Changes at the interface of a nanobody designed against an Aquabacterium DUF4936 protein

The target was a DUF4936 family protein from Aquabacterium. The site addressed by the binder, a 123-residue nanobody, consisted mainly of helices, together with neighboring loops and the end of a strand.

Target sequence: MRSLYVYYKVEPAQADALREAVYRWHQGLRNDMPGLVAALHQRADTAVPGPLTWMETYHFNGHPSAQAWAAFEQLLEAQAAGLPPGILGPRHVERFDRLHAARNHD

Starting binder sequence: EVQLLESGGGEVQPGGSLRLSCAASGFTFSSYIMSWYRQAPGKQREWVSTITSGGFTAYAESVKGRFTISRDNAKNTLYLQMSSLRAEDTAVYYCARLTMSGSGGSIYLDPVWGQGTLVTVKP

The predicted pose of the binder on its target:
Amino acid sequence: MRSLYVYYKVEPAQADALREAVYRWHQGLRNDMPGLVAALHQRADTAVPGPLTWMETYHFNGHPSAQAWAAFEQLLEAQAAGLPPGILGPRHVERFDRLHAARNHD
Amino acid sequence: EVQLLESGGGEVQPGGSLRLSCAASGFTFSSYIMSWYRQAPGKQREWVSTITSGGFTAYAESVKGRFTISRDNAKNTLYLQMSSLRAEDTAVYYCARLTMSGSGGSIYLDPVWGQGTLVTVKP
């Protein structure tokens, strides 16, 4: 299972509008992206004054083809260009393949 | 039945403009991500542009700044305004409903395609 992690710093004064834009983006994907699991996180240990750190996470319940992944990543790059202001500095994208997951009991 | 019908292709000189249209029927057009693809002779079909249900747009690098995708949800119509056309833009252009499908744990790109419209940019 591959996951995408997209993270960046956020100006607190603009965080509410930016969070809503990301939420609308995630909700809009549901019809066309079967099995997509998308979420937005904030770094929990940012206690000092300064910018927030946010992370968008994406994975699929299933195994996307290379073409499906390429289409999804192209859409993510384009979406970032349309977000309202609030992102400070670079937007990082990292790809991880899961090595294993703990199994739930029946 | 889902149907997509492209129109507006033709011959044009380099630097010229064309506007492609795609009439959609058989589904709730306003709820879907829509795309344009193209296929040049002897080449693989390649992505050109995508527009979300909310109107956010994305473009392949080769067309960015020259092509504009838009939609009219009241008319169930997708558009591609092409300008500054070049010989390498010569292709059959396809309207697509961007869709992924899952089966047996696999997820694959499974668009609904139109029949295509030919754009020829004279050398």

All structures and binding effects described here were predicted by computation, and none was measured. Residues are numbered sequentially along each chain, without an antibody numbering scheme.

In the starting model, the binder's CDR3 made backbone hydrogen bonds with target D32, H63 and S65, and its M100, I107 and L109 side chains lay against the surrounding surface. CDR2 and framework residue W47 mainly faced the helical stretch from target Q74 to G82, while I33 in CDR1 met target D32. Each mutant was made from, and compared with, the best design so far, initially this starting sequence.

(1) With L109Q in CDR3, the binder likely ranked below the starting design. The leucine had rested on target A71, whereas the glutamine mutant could not be placed on the target with confidence. An alanine side chain offers only a methyl group, so a polar amide may have been a poor partner for it.

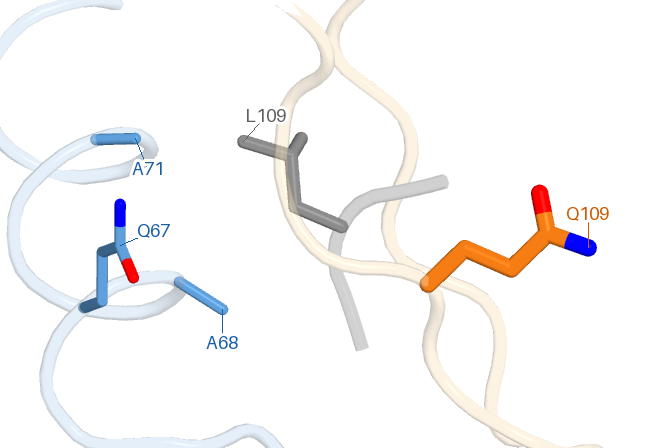
Binder change L109Q near target Q67, A68 and A71, with the old side chain gray, the new one orange and target residues blue. The close-ups each come from a single predicted structure, whose polar contacts are dashed; the discussion ignores those that don't recur across predictions.

(2) The sequence containing M100K in CDR3 was predicted to bind the target more loosely. The methionine had lain among target M33, P34, F60 and A68, with a backbone hydrogen bond to D32. No reliable arrangement emerged for the mutant, but the cost of putting a charged amine among these nonpolar groups was a plausible explanation.

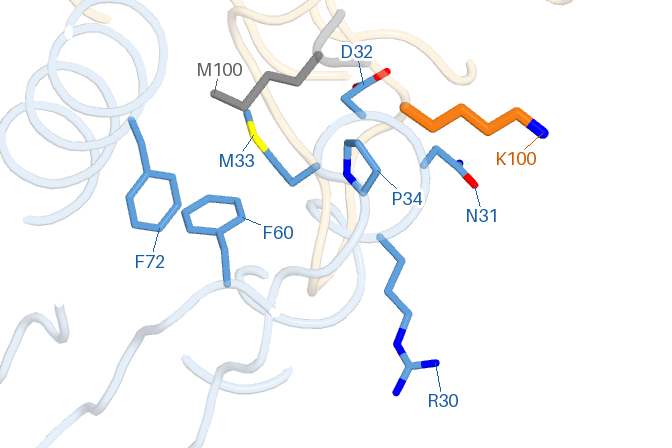
Binder change M100K, laid onto the earlier design's pose, with target R30 to P34, F60 and F72.

(3) The L109Y change spared predicted affinity for the target. Where the leucine had contacted target A71, the tyrosine extended over Q67 and A68 as well. This CDR3 position evidently had room for an aromatic ring, which may have supplied a nonpolar face that glutamine lacked. The wider contact brought no advantage, and leucine was retained.

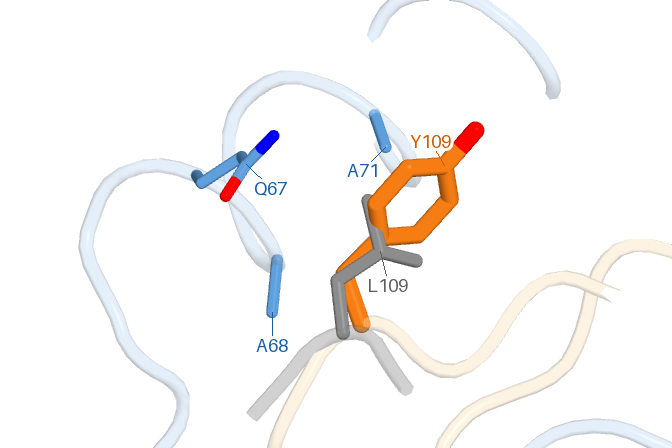
Binder change L109Y beside target Q67, A68 and A71.

(4) Against the target, F56L in CDR2 made for an essentially unchanged binder in the predictions. The phenylalanine had covered target Q79 and G82, while the leucine met W25, A78 and Q79. Elsewhere, binder I33 lost its backbone hydrogen bond to target D32. One hydrophobic side chain appeared able to stand in for another here, and the change was not kept.

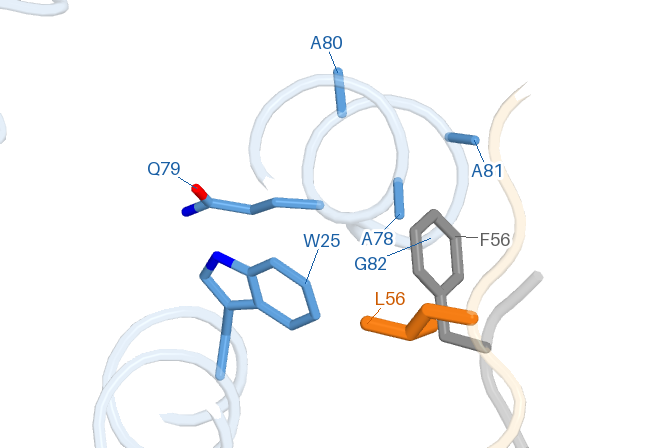
Binder change F56L with target W25 and A78 to G82.

(5) With Y32F in CDR1, the binder likely ranked alongside the best design so far. The tyrosine had only grazed target D32, and the phenylalanine, lacking the hydroxyl, settled against it. Binder I33 also gained contact with target L75, and binder M100 with target F72. These additions did not translate into a better ranking, so the tyrosine stayed.

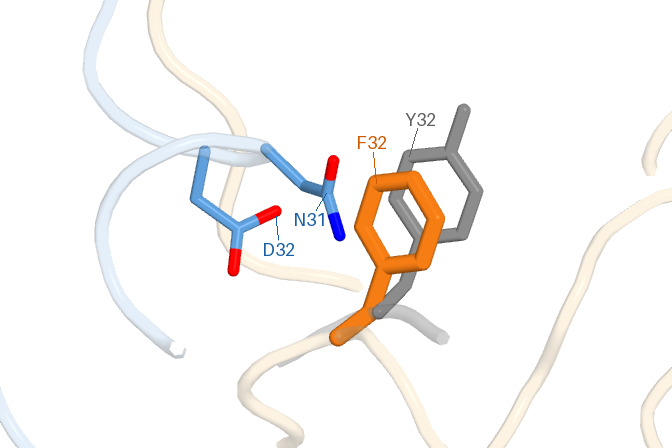
Binder change Y32F beside target N31 and D32.

(6) The sequence containing L109I was computed to bind the target more loosely. Leucine's contact with target A71 gave way to a model with no dependable binding geometry. Isoleucine has the same size and similar hydrophobicity but branches closer to the backbone. Given that tyrosine was tolerated, the result suggested that shape mattered at this position as well as nonpolar character.

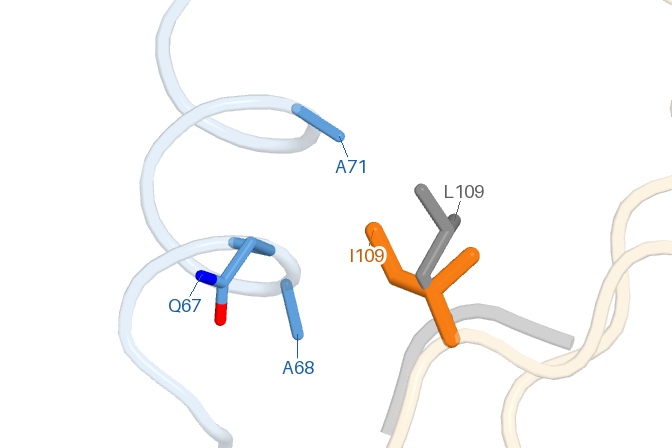
Binder change L109I near target Q67, A68 and A71.

(7) The M100F change in CDR3 boosted predicted affinity for the target. The phenylalanine kept methionine's contacts with target M33 and A68 and added A71, but gave up P34, F60 and the backbone hydrogen bond with D32. Binder I33 also lost its hydrogen bond to target D32. A rigid ring may have fitted this nonpolar surface well enough to outweigh the losses. M100F was carried forward.

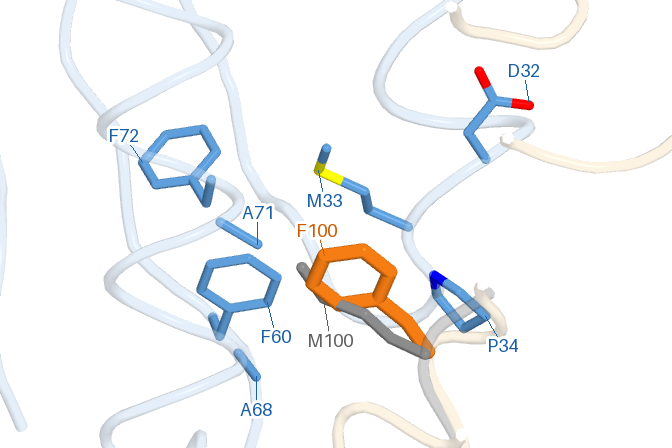
Binder change M100F among target D32, M33, P34, F60, A68, A71 and F72.

(8) A58G in CDR2 made for a binder predicted to be about as good as the M100F design. In that design the alanine touched target L75, whereas the glycine came only into marginal contact with target A78. The methyl group therefore seemed to contribute little, although removing it offered no benefit either, and alanine was retained.

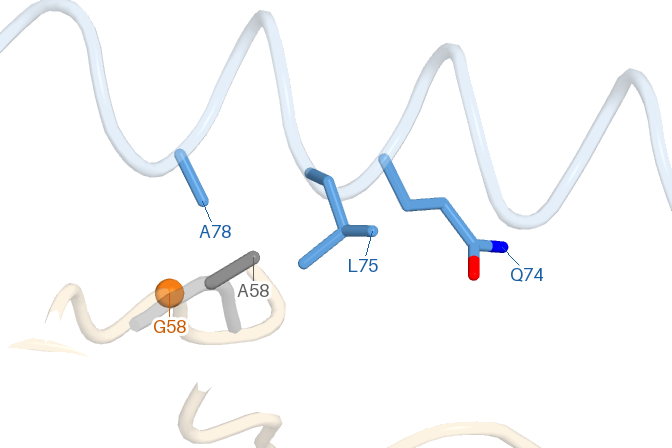
Binder change A58G with target Q74, L75 and A78.

(9) With I107Y in CDR3, the binder likely ranked below the best design so far. The isoleucine had lain against target F60, G62 and P64. The tyrosine preserved the backbone hydrogen bonds with target H63 and S65, still met G62 and P64, reached G35 and N61, and formed a hydrogen bond to the N61 backbone. It no longer contacted target F60, however, and that hydrophobic contact may have been worth more than the additions.

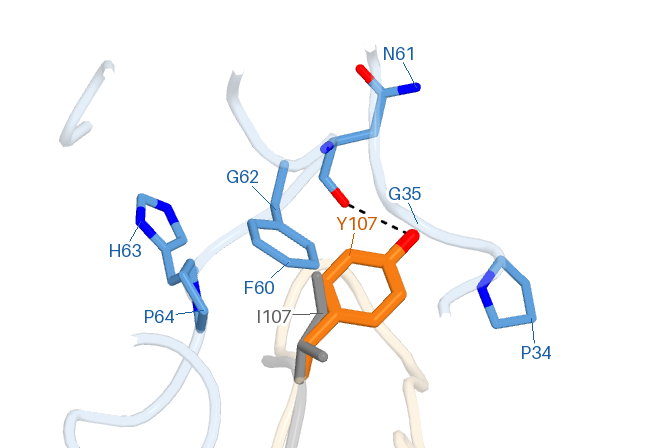
Binder change I107Y with target P34, G35 and F60 to P64.

(10) The sequence containing S106W in CDR3 was predicted to bind the target more tightly. The serine had scarcely reached target H63, but the tryptophan spread across H63, P64 and S65. Binder F56 also gained contact with target A78. The broad indole probably helped by covering a loop already held through backbone hydrogen bonds, since histidine and proline rings both pair well with aromatic faces. S106W was kept along with M100F.

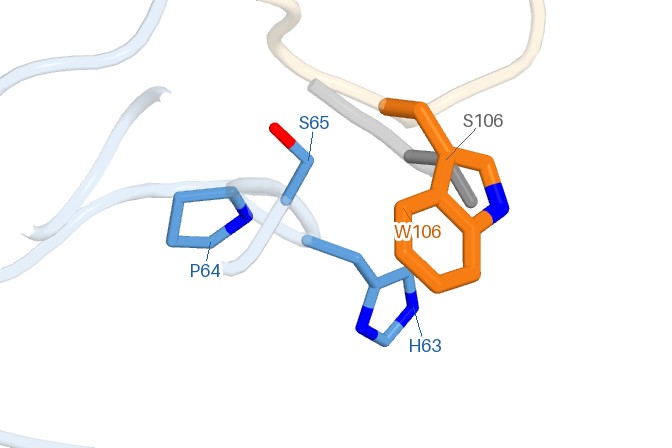
Binder change S106W beside target H63, P64 and S65.

(11) The T52H change in CDR2 compromised modelled affinity for the target. The threonine had been at the edge of contact with target L75 and A78, and the histidine instead met G28 and Q79. Binder F100 gained target F72, while binder F56 lost target A78. The polar ring may have shifted how CDR2 sat, but the contacts did not clearly explain the decline.

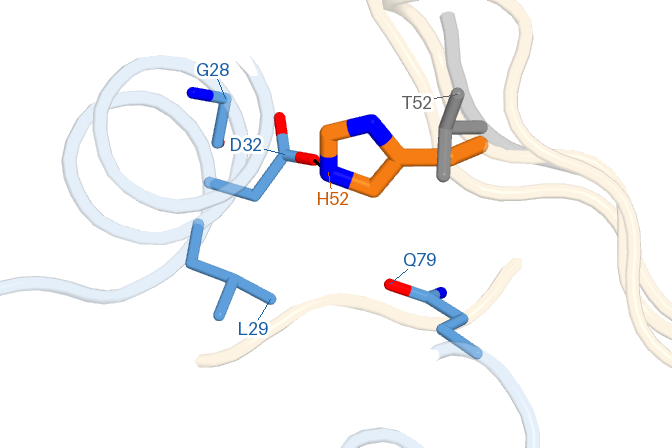
Binder change T52H, with the old binder laid onto the new pose, near target G28, L29, D32 and Q79.

(12) Against the target, Y108L in CDR3 made for a far worse binder in the predictions. The tyrosine had only brushed target S65 and A68, yet the leucine mutant had no trustworthy placement. Such light contacts did not account for so large an effect. One possibility was that the ring supported the conformation of CDR3, positioning its neighbors I107 and L109.

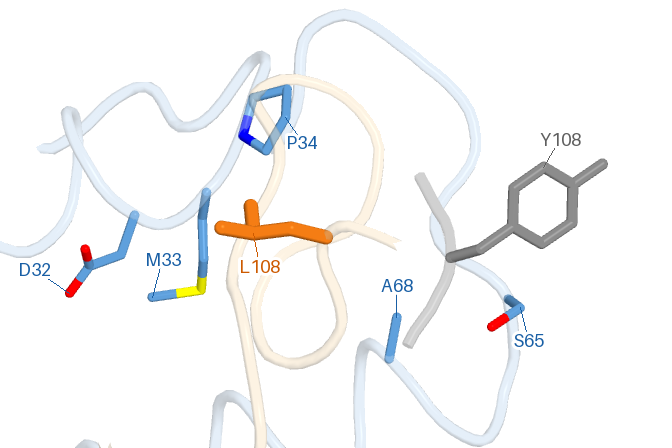
Binder change Y108L, laid onto the earlier design's pose, with target D32, M33, P34, S65 and A68.

(13) With T57N in CDR2, the binder likely ranked level with the best design so far. Threonine and asparagine each made only glancing contact with target A78. This was consistent with a peripheral position at which exchanging small polar side chains mattered little, and the threonine was left in place.

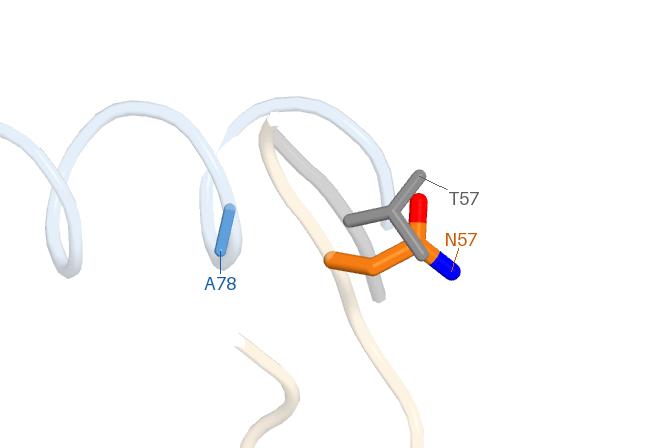
Binder change T57N near target A78.

(14) The sequence containing T52L was expected to bind the target about as tightly as before. The leucine lay against target W25 and L75, replacing threonine's faint contacts with L75 and A78. Binder T50 gained target L75, and binder S53 gained hydrogen bonding to target D32. However, binder I33, F56 and A58 lost target L75, A78 and E77, respectively. Gains and losses may have cancelled, and the change was not adopted.

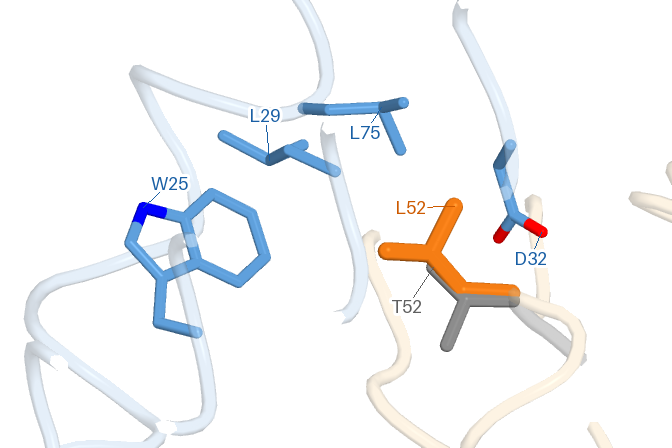
Binder change T52L, with the old binder laid onto the new pose, near target W25, L29, D32 and L75.

(15) The T50I change in CDR2 boosted computed affinity for the target. The threonine had hardly met target Q74, whereas the isoleucine fitted against both Q74 and L75. Binder W47 also gained a hydrogen bond to target Q74. Isoleucine keeps threonine's branching but replaces the hydroxyl with an ethyl group, which probably suited the nonpolar leucine on the target helix. T50I joined M100F and S106W.

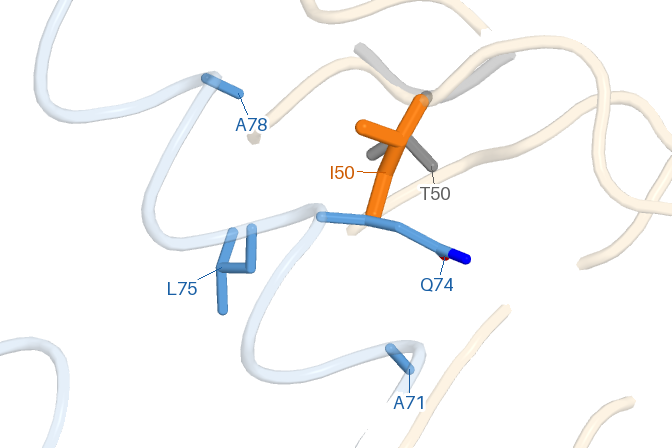
Binder change T50I with target A71, Q74, L75 and A78.

(16) L109N in CDR3 made for a far worse predicted binder. In the best design so far, the leucine spanned target Q67, A68 and A71, but the mutant's position on the target was uncertain. As with glutamine earlier, an amide probably could not replace nonpolar contact with the alanines, whose side chains offer no hydrogen bonds to compensate for displaced water.

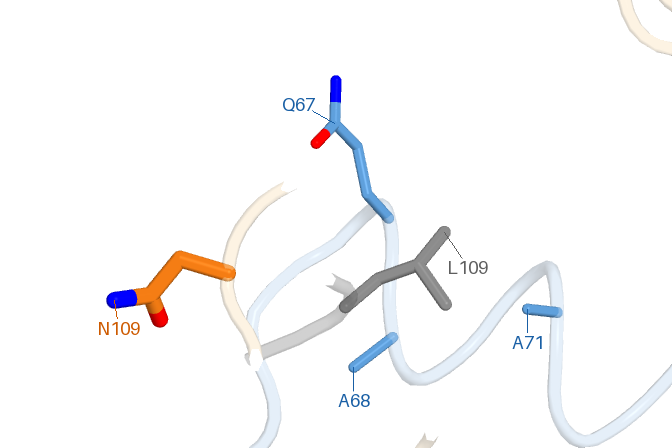
Binder change L109N, laid onto the earlier design's pose, beside target Q67, A68 and A71.

(17) With I107Q in CDR3, the binder likely ranked far below the best design so far. The isoleucine had contacted target F60, G62, H63 and P64 while its backbone paired with H63 and S65. The glutamine mutant yielded no convincing complex. Together with the tyrosine result, this suggested a preference for a compact, nonpolar side chain next to target F60.

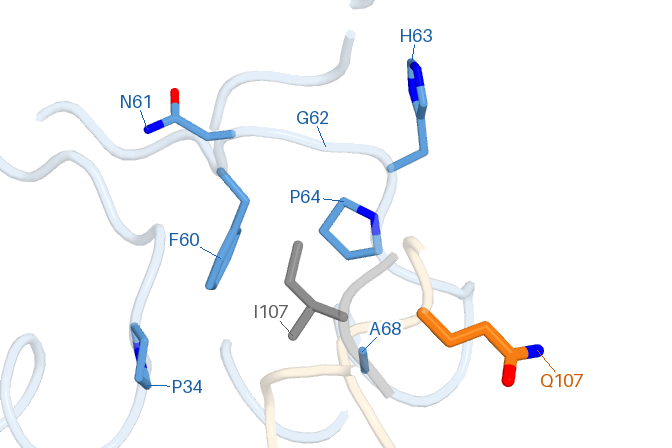
Binder change I107Q with target P34, F60 to P64 and A68.

The best design overall combined T50I, M100F and S106W. It ranked far above the starting design as a predicted binder, and its interface was modelled with confidence.

Final binder sequence: EVQLLESGGGEVQPGGSLRLSCAASGFTFSSYIMSWYRQAPGKQREWVSIITSGGFTAYAESVKGRFTISRDNAKNTLYLQMSSLRAEDTAVYYCARLTFSGSGGWIYLDPVWGQGTLVTVKP

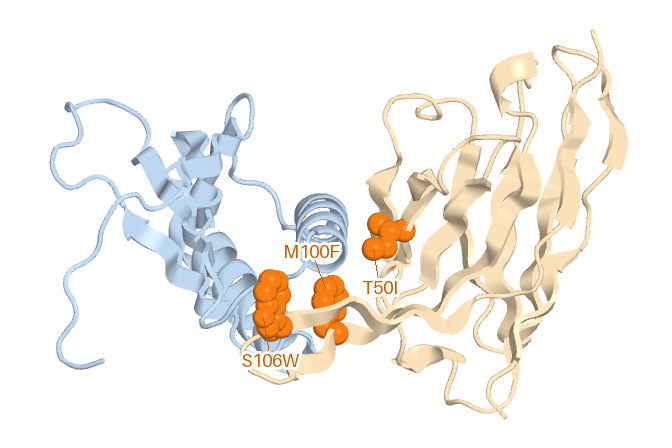
The final complex, with the target pale blue, the binder pale orange and the side chains that differ from the start as orange spheres.

Against this target, the predictions favored a CDR3 that combined backbone hydrogen bonding with well-fitted hydrophobic side chains. Binder G105 and I107 paired with the backbone of the target loop containing H63 and S65, and a large aromatic at binder position 106 covered that loop. Isoleucine was preferred at binder position 107, beside target F60, and phenylalanine at binder position 100, against target M33, A68 and A71. Leucine or tyrosine served at binder position 109, over target Q67, A68 and A71.

Along the target helix, the predictions favored nonpolar isoleucine at binder position 50, against target Q74 and L75. In the final model, binder W47 and I33 shared that patch, binder F56 covered target A78, Q79 and G82, and binder framework residue K64 formed a salt bridge with target E77, although its contribution was not tested. Binder positions 32, 56, 57 and 58 tolerated the modest changes tried.

The changes to avoid in the binder, according to the predictions, were lysine at position 100, amides at 107 or 109, tyrosine at 107, isoleucine at 109, histidine at 52, and replacement of Y108 by leucine despite its slight direct contact. Additional contacts alone did not ensure a better ranking. The favored changes placed larger nonpolar side chains where the target's surface appeared to accommodate them.